# Point mutations in a minibinder against a bacterial cytoplasmic protein

The starting design was a 64-residue minibinder that laid two helices against a largely helical site on a bacterial cytoplasmic protein, or possibly one domain of it. All structures and effects on binding described here were computed by a predictive model rather than measured.

Target sequence: MKKRDSELFKPLVETSERYLRDYCDGKQDDDERAKIALRVLSLYRQILKVEKQREQIKAEWKKLITGVAELKKGAKKTPKKKQGKNLRKTQSRCS

Starting design: SNKKSVKIVASSGEWFIAILKEQGASPSMKKEFKQIFKDVGILLGNSPEVKKTVDKYKKEIDNV

This is the structural model for those sequences.
Amino acid sequence: MKKRDSELFKPLVETSERYLRDYCDGKQDDDERAKIALRVLSLYRQILKVEKQREQIKAEWKKLITGVAELKKGAKKTPKKKQGKNLRKTQSRCS
Amino acid sequence: SNKKSVKIVASSGEWFIAILKEQGASPSMKKEFKQIFKDVGILLGNSPEVKKTVDKYKKEIDNV
Repeated sequence: MKKRDSELFKPLVETSERYLRDYCDGKQDDDERAKIALRVLSLYRQILKVEKQREQIKAEWKKLITGVAELKKGAKKTPKKKQGKNLRKTQSRCS
Repeated sequence: SNKKSVKIVASSGEWFIAILKEQGASPSMKKEFKQIFKDVGILLGNSPEVKKTVDKYKKEIDNV
């Protein structure tokens, strides 16, 4: 996907965000348009997520290829103490 | 204004066409994009100029 693709869709995203803000503020009350704006934003987030995942996969492949080359060069293992401690996190996952 | 809305529709239409051409145009992707485009017309006020532009891009989606 070309880098200009997000700029082509961005005006629709901004329009949808503005409508949803107005809808939540009570300035707009058309439920159908609000649902449409949510669908636009959901689609945009999905496309960004797929693009991020593709970039992460490429970066992971780069790390794996680099790590194999370092092991062949005799990089030494250093065991590290690791505590699996999680701080409790208050979590509102709103997408 | 209607000019701004028509530009938004056209810009989004070009984006959908580019995605279809790059990723392959399955019937289900064409159906989804046409539905979103109909909905976009409603969101933007469905003026005659907006409807005309929406219909133009729905046809172009079918022809990919």

On the binder's first helix, Ile8, Ser11, Ser12, Trp15 and Phe16 covered the target's Leu8, Phe9, Pro11 and Leu12. On the second, Ile36, Val40, Ile42 and Leu43 met the target's Leu12, Tyr19, Ile36 and Leu43, while Asp39 formed a salt bridge with target Arg39. Each mutation was made in the best binder so far, called the working design.

1. E22I replaced a first-helix glutamate that lay near the like-charged Asp5 of the target. Compared with the working design, the mutant was predicted to bind far worse. It could not be placed reliably on the target and was set aside. Any relief of charge repulsion was apparently outweighed by the loss of a polar side chain.

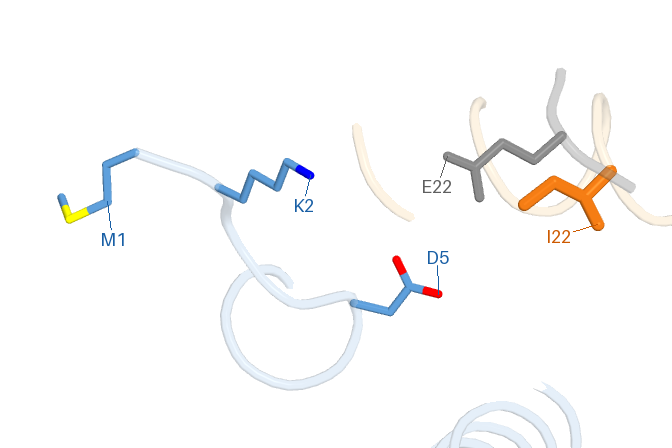
E22I beside target Met1, Lys2 and Asp5, with the old side chain in gray, the new one in orange and target residues in blue. Only one of the repeated predictions is pictured each time, with dashes for its possible hydrogen bonds; only those that persist from model to model count as bonds in the text.

2. I36T altered a second-helix residue that rested on target Leu43. Taken alone, it was predicted to tighten binding, and it entered the working design. Threonine kept the contact, while binder Trp15 now reached target Tyr44 and binder Ile19 reached target Ile47. The smaller branched side chain may have let the first helix settle closer.

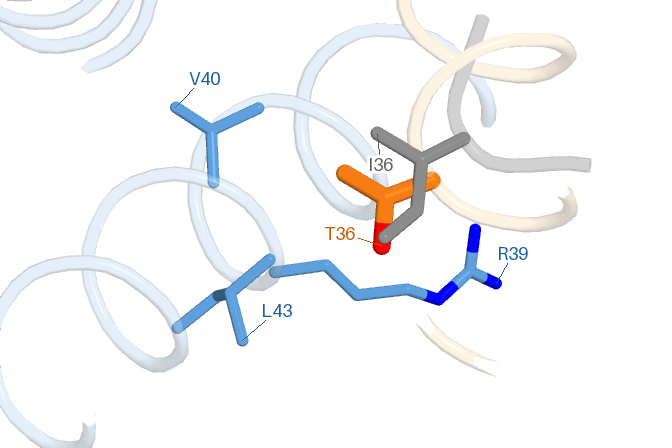
I36T with target Arg39, Val40 and Leu43.

3. S12V changed the small first-helix residue lying against target Phe9. The computed change in binding was a large decrease, and serine stayed. No dependable bound arrangement emerged, perhaps because a branched side chain needed more room than the aromatic ring allowed.

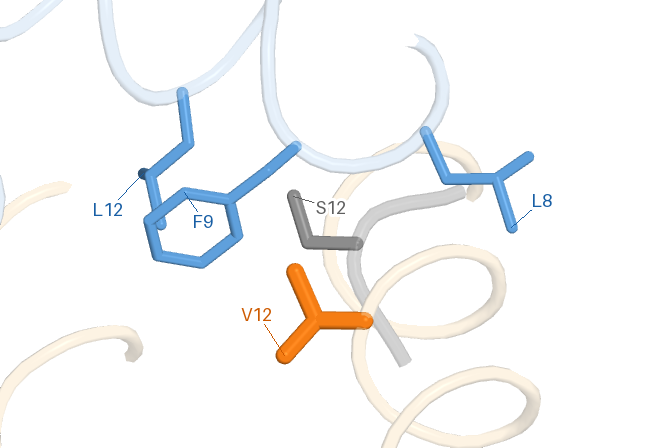
S12V with target Leu8, Phe9 and Leu12.

4. V40L lengthened a second-helix side chain that touched target Leu12. The predicted outcome was a large loss of binding, so valine was retained. The mutant's position on the target was uncertain. Since both residues are hydrophobic, size or shape was the likely difficulty.

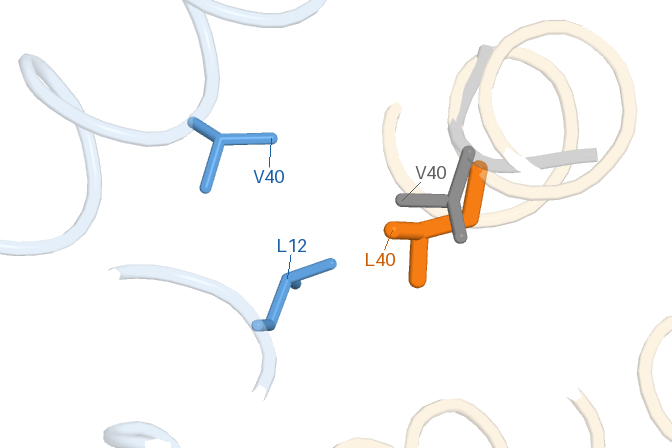
V40L with the target's Leu12 and Val40.

5. L43K altered the binder where its second helix met target Tyr19, Arg33 and Ile36. Its modelled grip was greatly loosened, and the mutation was dropped. There was no convincing complex to inspect, but lysine would have brought a positive charge to a largely nonpolar patch beside an arginine.

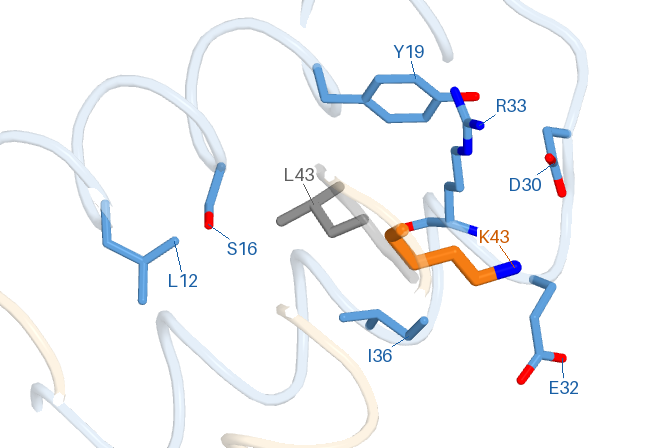
L43K superimposed on the earlier design's pose, near target Tyr19, Arg33 and Ile36.

6. E32N replaced a second-helix glutamate that only grazed target Leu43 and Gln46. The mutant was expected to roughly equal the working design in binding and was not adopted. Asparagine brushed target Leu43 alone, suggesting that neither length nor charge mattered much at this edge of the interface.

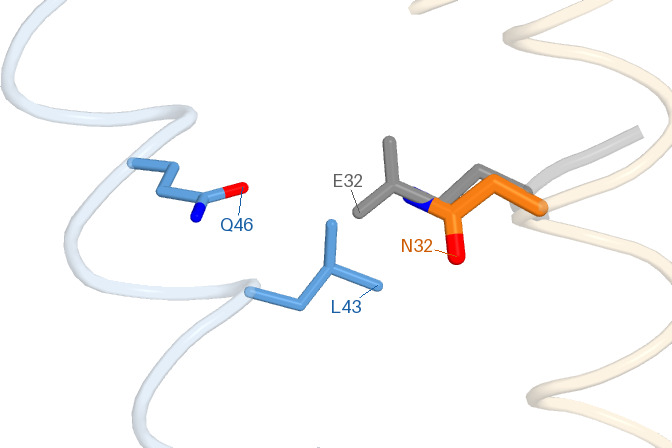
E32N with target Leu43 and Gln46.

7. S11I removed a first-helix serine that lay against target Leu8 and hydrogen-bonded to its backbone. Set against the working design, the mutant had far worse predicted binding and was discarded. Its placement was unresolved. Isoleucine has no hydroxyl to offer the backbone, and its bulk probably obstructed a close approach.

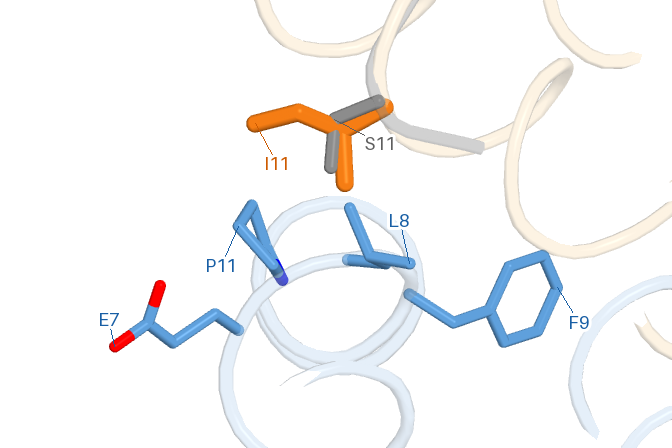
S11I superimposed on the earlier design's pose, near target Glu7, Leu8, Phe9 and Pro11.

8. S11R exchanged the same serine, the partner of target Leu8, for a long, charged hydrogen-bond donor. On its own, this mutation was predicted to weaken binding greatly, and Ser11 remained. Again no trustworthy complex resulted. Together, the two substitutions suggested that the position needed a small side chain, and that polarity alone was insufficient.

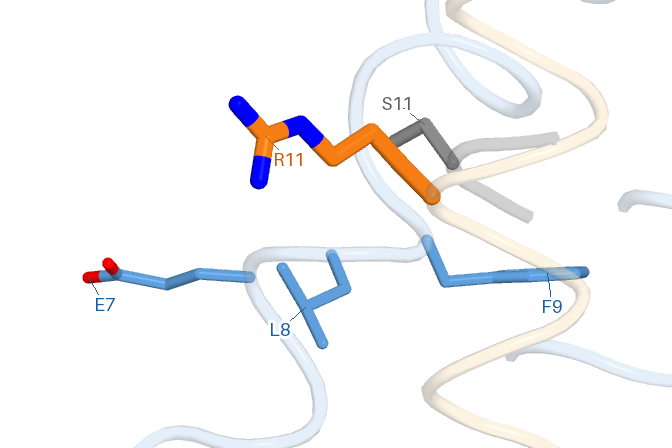
S11R with target Glu7, Leu8 and Phe9.

9. W15F reduced the first-helix aromatic residue that contacted target Asp5, Leu8, Phe9, Tyr44 and Ile47. Computed binding increased, and the mutation was carried forward. Phenylalanine kept those partners and added target Met1. The smaller ring presumably fitted more easily while still covering the hydrophobic surface.

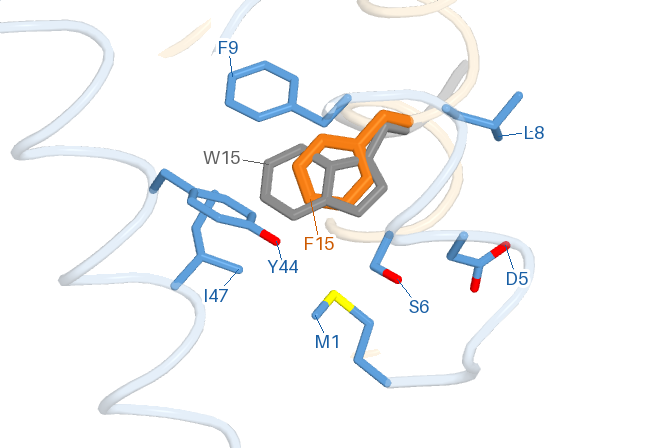
W15F among target Met1, Asp5, Leu8, Phe9, Tyr44 and Ile47.

10. A18I enlarged a first-helix residue that scarcely reached target Asp5. The result was a predicted gain in binding, and this mutant became the working design. Isoleucine made full contact with that aspartate, probably covering surface that the methyl group of alanine had left open.

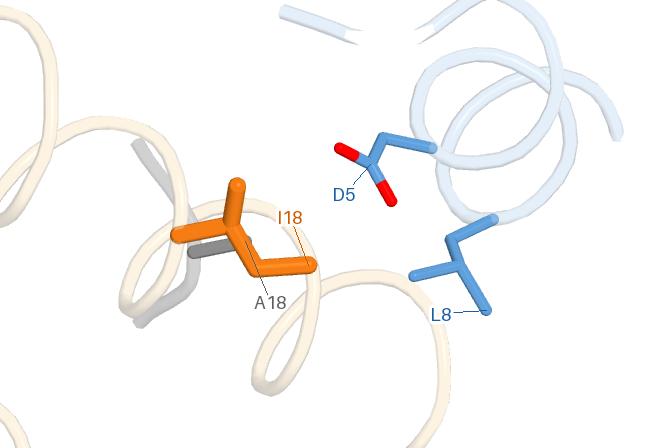
A18I with target Asp5 and Leu8.

11. Q23D shortened a first-helix residue that touched target Val50 and hydrogen-bonded to target Glu51 and the backbone of target Ile47. The binder's predicted hold was weakened, so glutamine was kept. Aspartate traded those contacts for a salt bridge with target Arg54, and binder Phe15 lost touch with target Tyr44. The ion pair apparently could not replace the reach and hydrogen-bond donation of the amide.

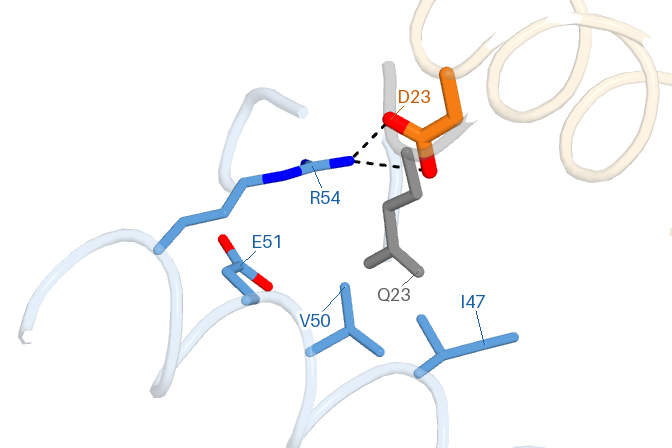
Q23D with target Ile47, Val50, Glu51 and Arg54.

12. V40A trimmed the binder valine that sat against target Leu12. The mutant was expected to fall far short of the working design in binding and was rejected. Alanine still touched that leucine, but binder Leu43 shifted from target Arg33 toward target Thr15 and Ser16, and binder Ile42 lost its backbone hydrogen bond to the arginine. Considered with V40L, this implied that valine's size set the seating of the second helix.

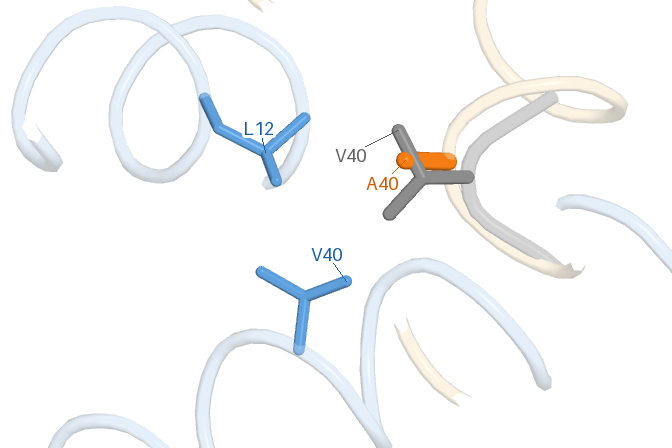
V40A with the target's Leu12 and Val40.

13. F37L changed a second-helix residue that had no consistent contact with the target. The mutant's computed binding was better than that of the working design, which it replaced. Leucine made no lasting contact either, and binder Ile8 parted from target Pro11. The contacts did not explain the gain, although altered packing within the binder was one possibility.

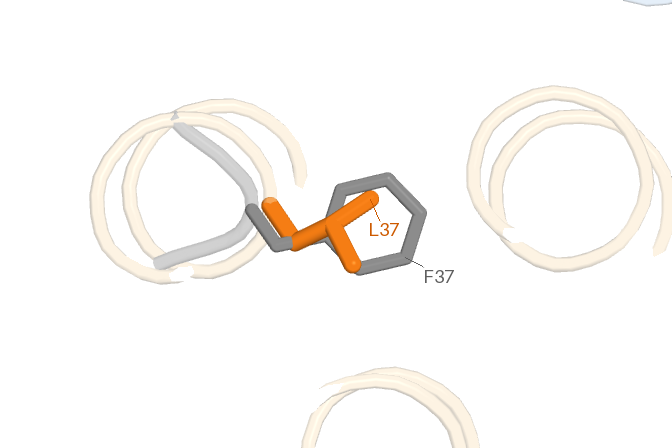
F37L, with no target residue near enough to be drawn.

14. F33R put a charged side chain in place of a second-helix ring that lay on target Leu43 and Ile47. By itself, it was predicted to make binding much weaker, and it was not kept. Arginine merely skimmed target Leu43, and the hydrogen bonds from binder Ser11 and Gln23 to target Leu8 and Glu51, respectively, disappeared. The ring's hydrophobic contacts seemed to support the first helix as well.

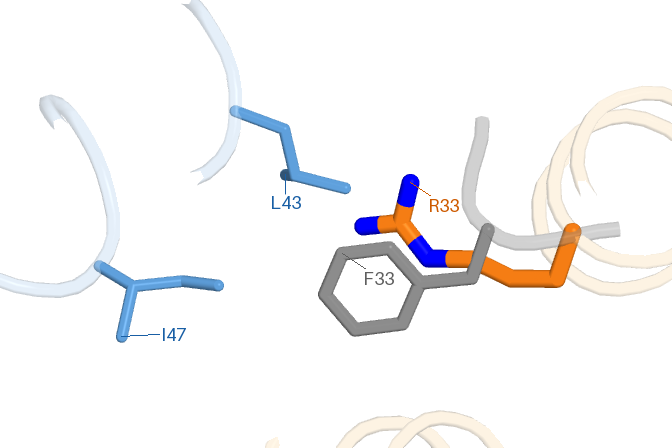
F33R with target Leu43 and Ile47.

15. I18V took one carbon from the binder isoleucine resting on target Asp5. Predicted binding showed no real change, and isoleucine stayed. Valine held the same contact, while binder Phe15 regained one with target Leu8. Either branched residue appeared long enough to span the gap left by alanine.

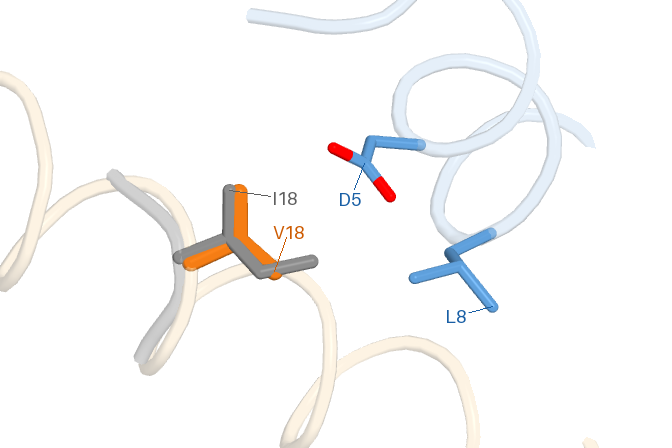
I18V with target Asp5 and Leu8.

16. F16W enlarged the first-helix ring that bridged target Phe9 and Leu43. The modelled outcome was a large loss of binding, and phenylalanine was retained. Tryptophan kept both partners, but binder Ser11 lost its hydrogen bond, and binder Glu22 lost its packing against target Met1 and its backbone hydrogen bond to target Arg54. The larger ring may have wedged the helix away.

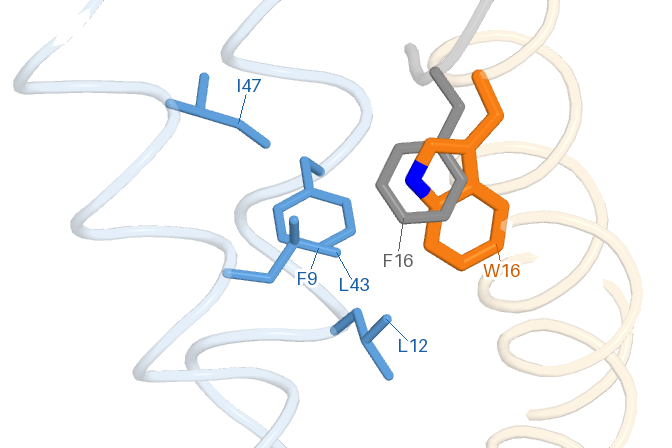
F16W with target Phe9, Leu12, Leu43 and Ile47.

17. E22L replaced the binder glutamate, which by now lay against target Met1 and hydrogen-bonded to its backbone. The glutamate also made a backbone hydrogen bond to target Arg54 and sat near the acidic target residues Asp5 and Glu51. The predicted grip was loosened severely, leaving the working design unchanged. As with E22I, no reliable placement was found, which suggested that polar interactions here outweighed the nearby like charges.

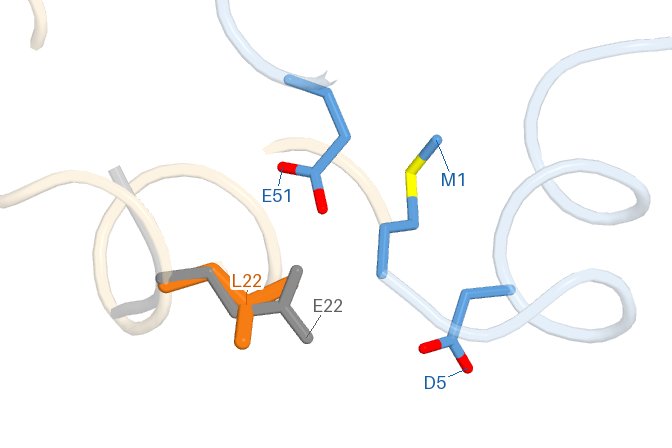
E22L superimposed on the earlier design's pose, near target Met1, Asp5 and Glu51.

18. I42V shortened a second-helix residue that touched target Ile36 and hydrogen-bonded through its backbone to target Arg33. The mutant was expected to bind about as well as the working design and was not carried forward. Valine preserved both interactions, so the extra carbon probably contributed little.

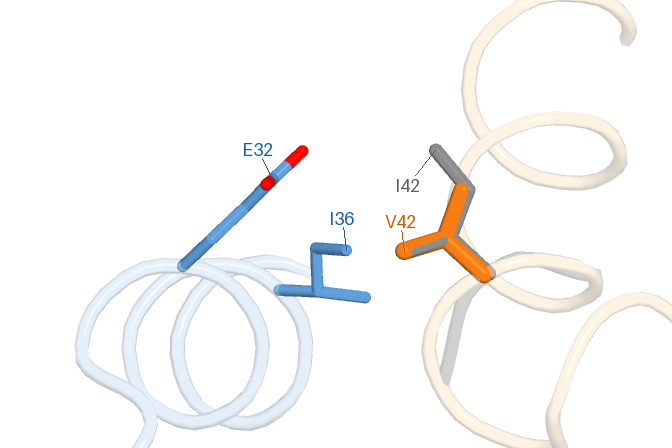
I42V with target Glu32 and Ile36.

The best design overall combined W15F, A18I, I36T and F37L. Its interface was modelled with confidence, and it was predicted to bind far better than the starting design.

Final design: SNKKSVKIVASSGEFFIIILKEQGASPSMKKEFKQTLKDVGILLGNSPEVKKTVDKYKKEIDNV

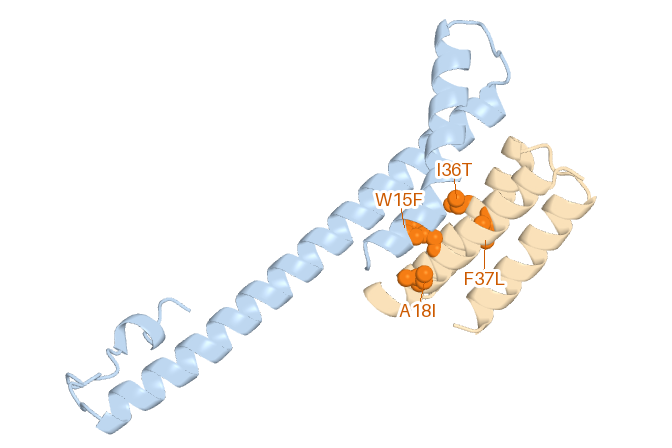
The whole final complex, with the target in pale blue, the binder in pale orange and the side chains that differ from the start as orange spheres.

Against this target, the predictions favored a closely fitted hydrophobic center, with binder phenylalanines at 15, 16 and 33 covering target Phe9, Leu43 and Ile47. Beside them, the preferred binder residues were threonine at 36, valine at 40 against target Leu12, and leucine at 43 against target Tyr19 and Ile36. Isoleucine or valine served at binder positions 18 and 42, and leucine was preferred to phenylalanine at 37, away from the contact surface. The favored polar residues on the binder were small serines at 11 and 12, close to target Leu8 and Phe9, and the longer Glu22 and Gln23, which hydrogen-bonded to the target's backbone.

The predictions argued against tryptophan at binder positions 15 and 16, added bulk at 11 and 12, and a larger or smaller residue at 40. They also disfavored positive charge at 33 and 43, hydrophobic replacements for Glu22, and a short acidic side chain in place of Gln23.